A binder for this site on BtuD, the vitamin B12 import ATP-binding protein from Erwiniaceae, had to cover a patch of aromatic and aliphatic side chains interspersed with charges of both signs. The chemical problem was to shield the nonpolar surface from water without stranding the polar groups around it. All structures and outcomes described here were computed, and none has been tested by experiment.

The target sequence was: MLLQCEGVAIKQRLAPFNAEVNAGELIHLLGPNGAGKSSLLACLAGMLPGEGTILLSGQPLQAWRHSALARTRAYLAQQQVPAGRMPVWHYLTLHNAVTDEAALMALCQTFKLVDKLARPLSQLSGGEWQRVRLAAVLFQMSQPDGKLLLLDEPLTGLDLAQQAAFDGYLASCVAQGLTIIMSGHDINHSLHHAHRVWLMKQGALVQQGTVDEVLQPEGLSKVFDVPFRRLSVENHQILTTFL

The starting minibinder, 67 residues long, was: NIEILLKELEKFLKYAIEEAKNKFEKEFYKAFDEFKEKTKGLPTEEFEKEMFKFLAILWRKLKKQAQ

Modelled complex:
């Protein structure tokens, strides 16, 4: 068991919740804006203090040395200001003691960054900056001790081809044992890509389970306050609203 | 396209020299001159592979100095 949460809470932001996460799981964290998704992820990352207990590999999160934690987990915040004149290469290598150039080249090819390496972060478009941030946390987790990747709305700013490349890369990482908890708002993306879903409303984790257990029209309609319907098209399931 | 990459690499080289407080200036420019000669006439894909090797070697020296 990689991650254990018991009575984790933040007064007036997160209701107490319990959770257990095994290695090699892809968990999608879903809910309306303001449901507490960013607070939950920041708390699991050790970036936001809370009540209760969070154990990472059996050790309390507060007991981890910063250098060991940085090798074991990576966290992509929803928003981050690019550091002025720092080149992309410098940013991508911040958390890796040794630069595996072959692994970094593969990531840069996947995210279309090979021609951006000398570019200052402040000169990137929003979409380029998002791809750089994703590549950085993935490169950080490519190190031998990498176990947990926490992503707050990672698909924001990606076009469809970039989303597909990202999804494919994550699936490979998860198959090799990386555990990922990522927030989003696209129910159908989660329907087709997640192993498990955590569903949030008004600061509470109201349901967790497999995709099939959680992504049901009745429960989704209650959480998002709009009616959902299930459709079957060309051997695929779609959850949609007719608003 | 390669010409634009070379100009950007020269900007990166200046950044790296500044980060090293000019300690490796001659060595970095020599390495860049050797890189330019080695990559002359190469297809873009092979140029990019050599570029990653160049950046990794240069940055390894900079990180070693910072320790």
């Amino acid at each position: 068991m990689l991650l254990q949460c018991e009575g984790v809470a933040i007064k007036q932001r997160l209701a107490p919740f319990n959770a257990e996460v095994n290695a090699g799981e892809l968990i999608h964290l879903l809910g309306p804006n303001g449901a507490g998704k960013s607070s939950l992820l920041a708390c699991l990352a050790g970036m936001l203090p809370g009540e209760g207990t969070i154990l990472l590999s059996g050790q309390p999160l507060q007991a981890w040395r910063h250098s060991a934690l940085a090798r074991t987990r990576a966290y992509l915040a929803q928003q981050q200001v690019p550091a002025g004149r720092m080149p992309v290469w410098h940013y991508l290598t911040l958390h890796n003691a040794v630069t595996d150039e072959a692994a970094l080249m593969a990531l840069c090819q996947t995210f279309k960054l090979v021609d951006k390496l000398a570019r200052p972060l402040s000169q990137l478009s929003g979409g380029e900056w998002q791809r750089v941030r994703l590549a950085a946390v993935l490169f950080q987790m490519s190190q031998p001790d990498g176990k947990l990747l926490l992503l707050d709305e990672p698909l924001t700013g990606l076009d469809l081809a970039q989303q597909a490349a990202f999804d494919g890369y994550l699936a490979s990482c998860v198959a090799q044992g990386l555990t990922i908890i990522m927030s989003g708002h696209d129910i159908n993306h989660s329907l087709h890509h997640a192993h498990r879903v955590w569903l949030m409303k008004q600061g509470a984790l109201v349901q967790q389970g497999t995709v099939d257990e959680v992504l049901q029209p009745e429960g989704l309609s209650k959480v998002f306050d709009v009616p959902f319907r299930r459709l079957s098209v060309e051997n695929h399931q779609i959850l949609t609203t007719f608003l | 396209n390669i010409e634009i990459l070379l100009k950007e690499l020269e900007k990166f080289l200046k950044y790296a020299i500044e980060e090293a407080k000019n300690k490796f200036e001659k060595e970095f420019y020599k390495a860049f001159d050797e890189f330019k000669e080695k990559t002359k006439g190469l297809p873009t894909e092979e140029f990019e592979k050599e570029m990653f090797k160049f950046l990794a070697i240069l940055w390894r020296k900079l990180k070693k100095q910072a320790q």

From the binder's first helix, Leu5 touched the target's Asp115, Glu8 paired with Arg119, Phe12 lay against Pro87, Trp89 and Ala118, and Tyr15 hydrogen-bonded to His90. From its third helix, Phe52, Leu55, Ala56 and Trp59 gathered around the target's Trp89. Throughout, residues numbered 85 and above belong to the target, and lower numbers to the binder. Each step edited the incumbent, the best design up to that point.

In step 1, grafting E48L onto the starting design left its predicted grip essentially unchanged. Leucine kept the glutamate's contact with the target's Val114 and also reached Met105. Elsewhere, binder Glu45 gained a hydrogen bond to Gln109 while Phe52 lost touch with Val114, so gains and losses may have cancelled. The edit was set aside.

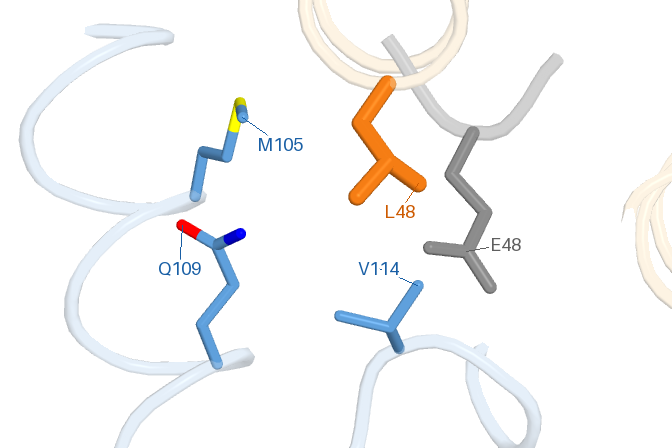
E48L is shown beside target Met105, Gln109 and Val114, with the old side chain in gray, the new one in orange and target residues in blue. Each close-up shows one of several predicted models, with close polar atoms joined by dashes; the discussion ignores those that don't recur across predictions.

In step 2, predicted binding after E18K was better than that of the incumbent. Glu18 had only grazed the target's Arg85, and lysine found no lasting partner, so the contacts did not explain the gain. This variant became the incumbent.

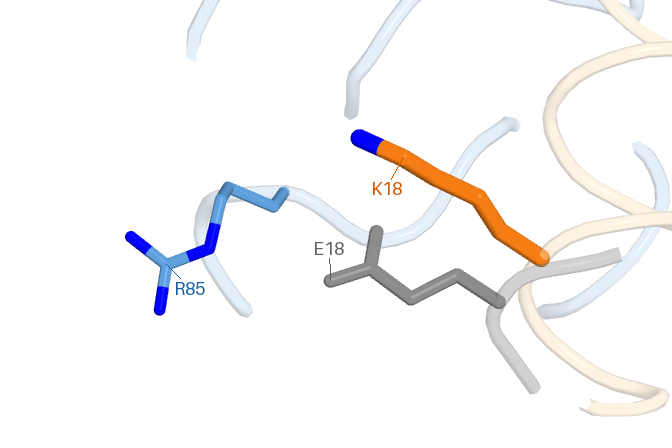
E18K is shown with target Arg85.

With W59S, in step 3, the binder was predicted to hold the target less firmly. Serine preserved the hydrogen bond to the target's Thr93 but gave up the packing against Trp89 and His90. The broad indole ring therefore seemed to supply something that a hydrogen bond alone could not, and Trp59 stayed.

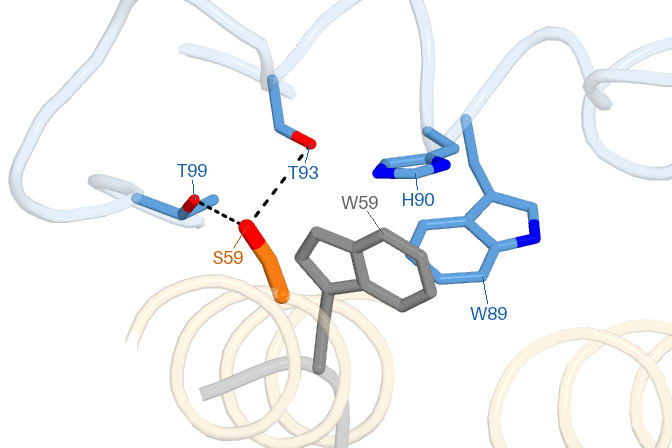
W59S is shown among target Trp89, His90, Thr93 and Thr99.

The K18E+T44E variant of step 4 brought no real gain or loss in computed binding. The restored Glu18 formed a salt bridge with the target's Arg85, while position 44 made no lasting contact as either residue. An exposed ion pair may repay little more than the cost of displacing its water. Neither edit was kept.

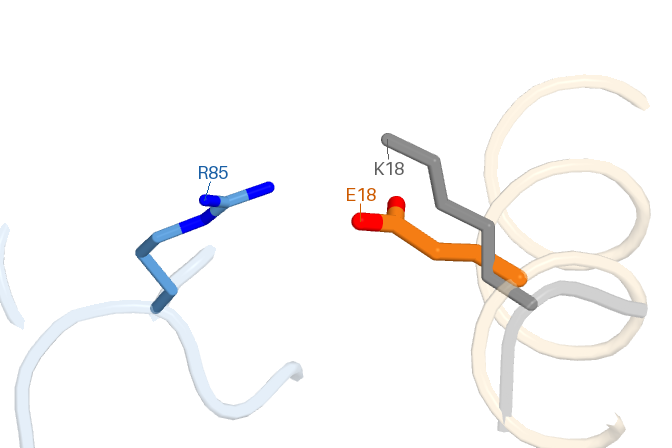
K18E is shown with target Arg85.

In step 5, introducing I57R left the modelled grip much as it was. Neither isoleucine nor arginine engaged the target, which probably explained why so large a change in chemistry mattered so little. The incumbent stood.

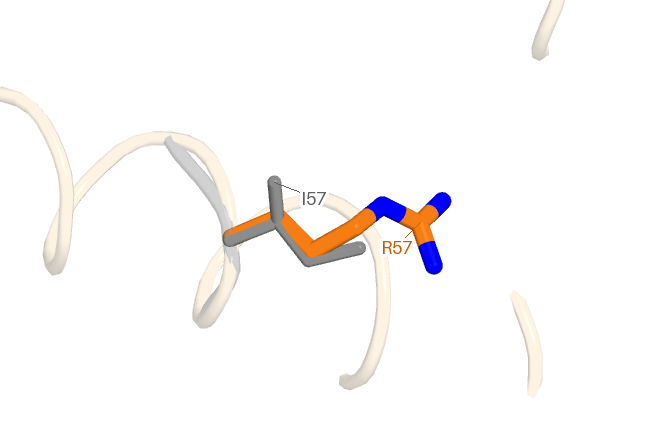
I57R is shown with no target residue near enough to draw.

In step 6, predicted binding after L5I+F12D was far worse than the incumbent's. Ile5 kept the contact with the target's Asp115 but lost Val114. Where Phe12 had covered Pro87 and Trp89, aspartate instead met Ala118 and formed a salt bridge with Arg119. The binder shifted, and despite some new contacts, its Tyr15 lost both Pro87 and the hydrogen bond to His90. Replacing a ring on nonpolar surface with a charge was the likelier cause, although the edits were not separated. Both were discarded.

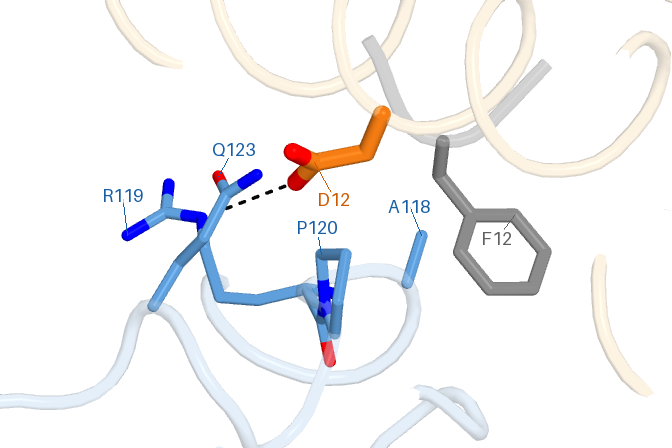
F12D is shown near target Ala118, Arg119, Pro120 and Gln123, with the old binder superimposed on the new pose.

With K18E+M51Q, in step 7, the binder was predicted to hold the target more firmly. Glu18 again paired with the target's Arg85, and Gln51 brushed Ala118 where methionine had skimmed Val114 and Leu117. Binder Glu8 gained a salt bridge to Arg119 and Phe12 reached Ala118, while Lys49 left Met105 and Phe52 left Cys108 and Val114. Because K18E had brought no gain alongside T44E, the glutamine or the combination may have been responsible. Both edits entered the incumbent.

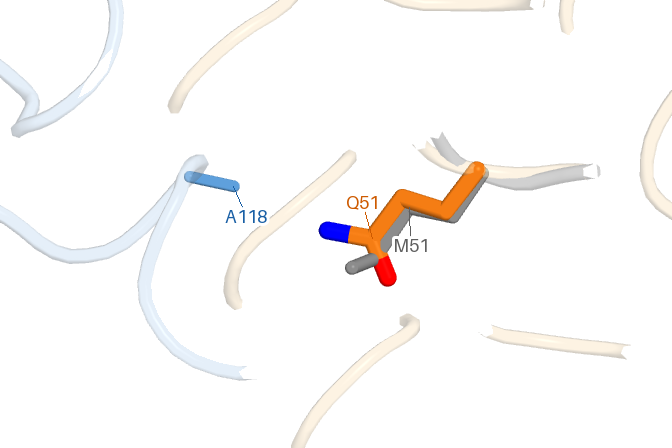
M51Q is shown beside target Ala118, with the old binder superimposed on the new pose.

The A56N+W59F variant of step 8 was dropped, its predicted binding being far worse. Asn56 retained alanine's contacts with the target's Trp89 and Glu101 and added a hydrogen bond to the latter, while Phe59 still lay against Trp89 and His90. Binder Lys63 gained hydrogen bonds too, although Glu48 lost contact with Asp115. The contacts offered no clear reason for so large a loss, but crowding at position 56 or the smaller ring at 59 could have contributed.

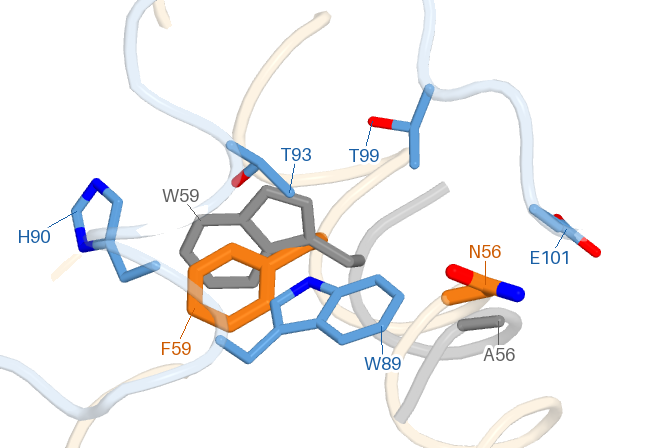
A56N+W59F is shown with target Trp89, His90, Thr93, Thr99 and Glu101.

In step 9, grafting E48L+Q65A onto the incumbent improved its predicted grip. Glu48 had rested against the target's Val114 and Asp115, bringing two negative charges close together. Leucine kept both contacts without the repulsion, and position 65 had no stable contact before or after. That repulsion had not appeared in step 1, which might explain why E48L was neutral there, though a contribution from helix-favoring Ala65 could not be excluded. Both edits were carried forward.

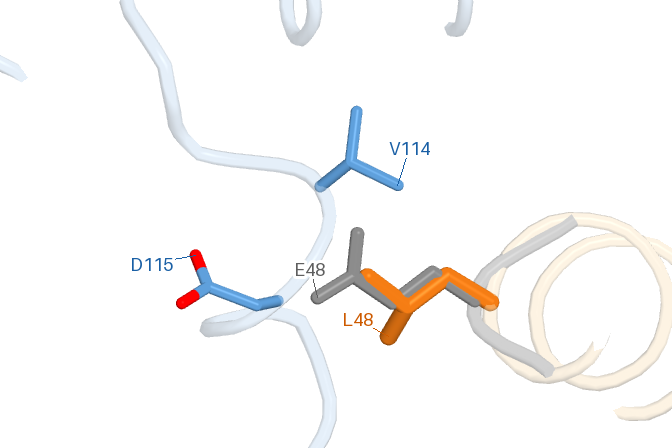
E48L is shown beside target Val114 and Asp115.

In step 10, computed binding after F52Y was worse than that of the incumbent. Tyrosine kept most of the phenylalanine's contacts and hydrogen-bonded to the target backbone at Glu101 and Met105, but it lost Leu104. The hydroxyl may have kept the ring from seating well in this largely nonpolar pocket. Phe52 was retained.

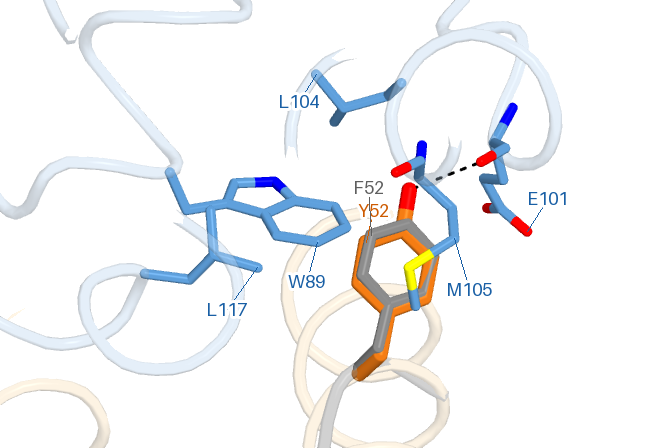
F52Y is shown among target Trp89, Glu101, Leu104, Met105 and Leu117.

With E19D+L55V, in step 11, the modelled binder held the target less firmly. Asp19 lost a marginal contact with the target's His90, and Val55 reached only Trp89, whereas leucine had spanned Trp89 and Leu117. The shorter reach of valine was a plausible cause, though both replacements also suit a helix less well. The pair was rejected.

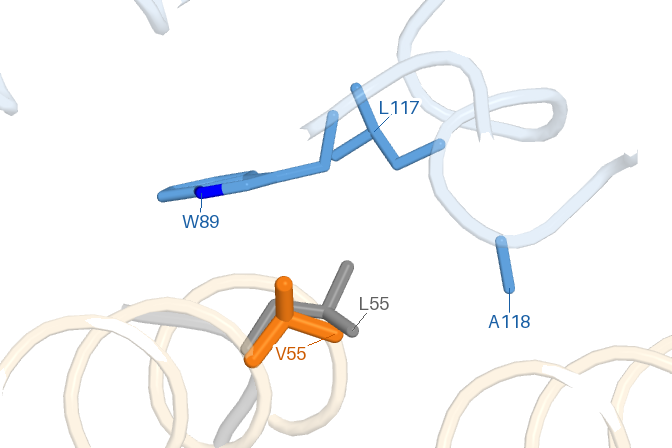
L55V is shown with target Trp89, Leu117 and Ala118.

The L9F+E18P variant of step 12 was predicted to bind far worse and was dropped. Phe9 lost leucine's faint contact with the target's Ala118, Pro18 abolished the salt bridge to Arg85, and the binder moved on the target. Proline lacks the amide hydrogen needed within a helix and may have distorted the first one, but the bulkier Phe9 could also have played a part.

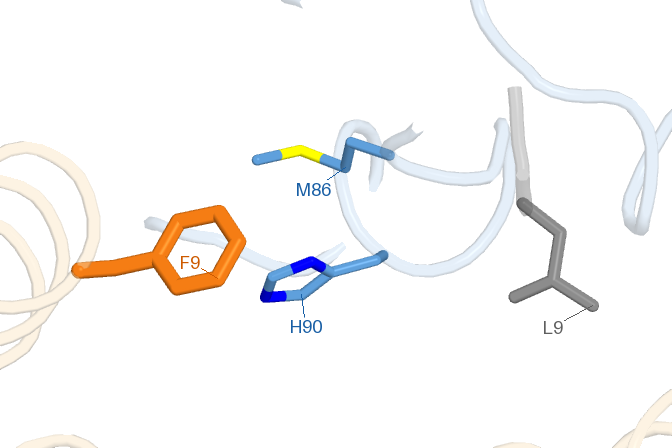
L9F is shown with target Met86 and His90, with the old binder superimposed on the new pose.

In step 13, introducing L55E loosened the predicted grip. Like valine before it, glutamate touched the target's Trp89 but not Leu117, and it also placed a charge beside nonpolar surface. This single edit strengthened the inference that leucine was useful because it bridged the two, and Leu55 stayed.

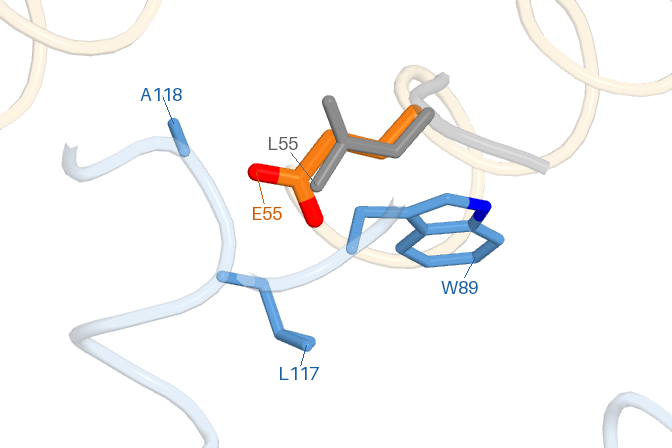
L55E is shown with target Trp89, Leu117 and Ala118.

In step 14, expected binding after E19N+W59F was worse than the incumbent's. Asn19 gave up the glancing contact with the target's His90, Phe59 kept tryptophan's partners Trp89 and His90, and binder Lys63 gained a hydrogen bond to the backbone of Asn96. A smaller ring may have covered the same residues less fully, although the effect of Asn19 was not isolated. Neither edit was adopted.

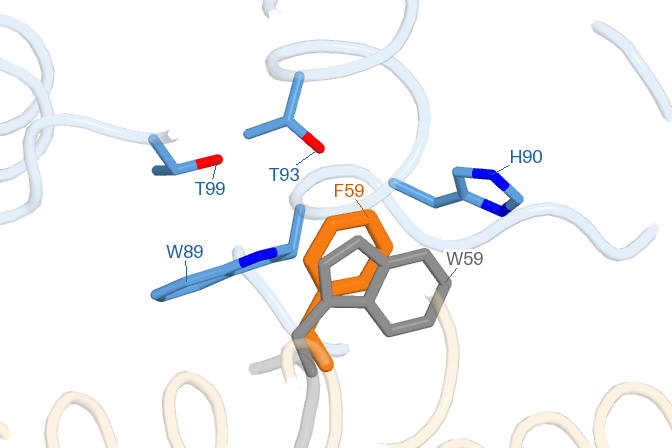
W59F is shown among target Trp89, His90, Thr93 and Thr99.

With E8D, in step 15, the binder was predicted to hold the target about as firmly as before. Aspartate preserved the salt bridge to the target's Arg119 and also touched Ala118, while binder Lys11 gained contact with Pro120 and a hydrogen bond to Gln123. Either acid appeared adequate here, and the incumbent stood.

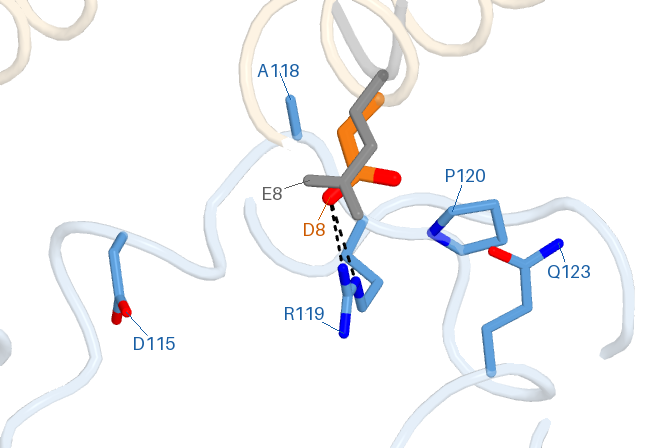
E8D is shown near target Asp115, Ala118, Arg119, Pro120 and Gln123.

The best design was thus the one from step 9, which was predicted to bind far better than the start, through an interface modelled with confidence. Since position 18 had returned to glutamate, its net edits were E48L+M51Q+Q65A.

Its sequence was: NIEILLKELEKFLKYAIEEAKNKFEKEFYKAFDEFKEKTKGLPTEEFLKEQFKFLAILWRKLKKAAQ

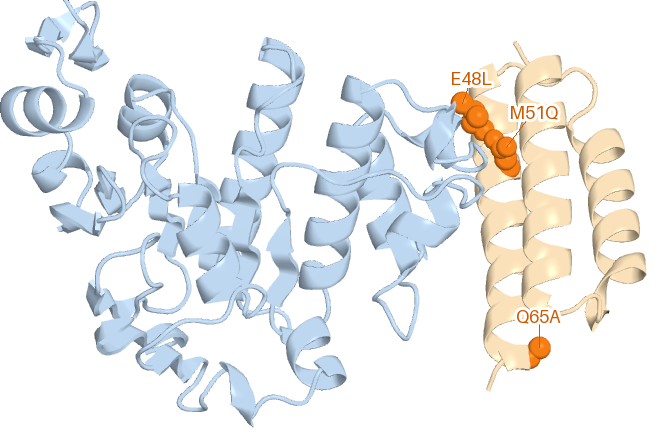
The final complex is shown with the target in pale blue, the binder in pale orange and the side chains that differ from the start as orange spheres.

For this target, the predictions favored a nonpolar cluster around its Trp89: phenylalanine at binder positions 12 and 52, a leucine at 55 that also reached Leu117, a small alanine at 56, and a tryptophan at 59 that also covered His90. Single edits supported the choices at 52, 55 and 59, whereas those at 12 and 56 rested on paired edits. Around this core, binder Tyr15 hydrogen-bonded to His90, and Glu8, Glu18 and Arg60 paired with the target's Arg119, Arg85 and Glu101, although position 18 also accepted lysine. The favored design carried an uncharged leucine at 48 beside the target's Asp115, along with Gln51 and Ala65, each adopted as half of a pair. The predictions argued against shrinking the large core side chains, putting charge among them, or trading their packing for hydrogen bonds, and probably against proline within the first helix.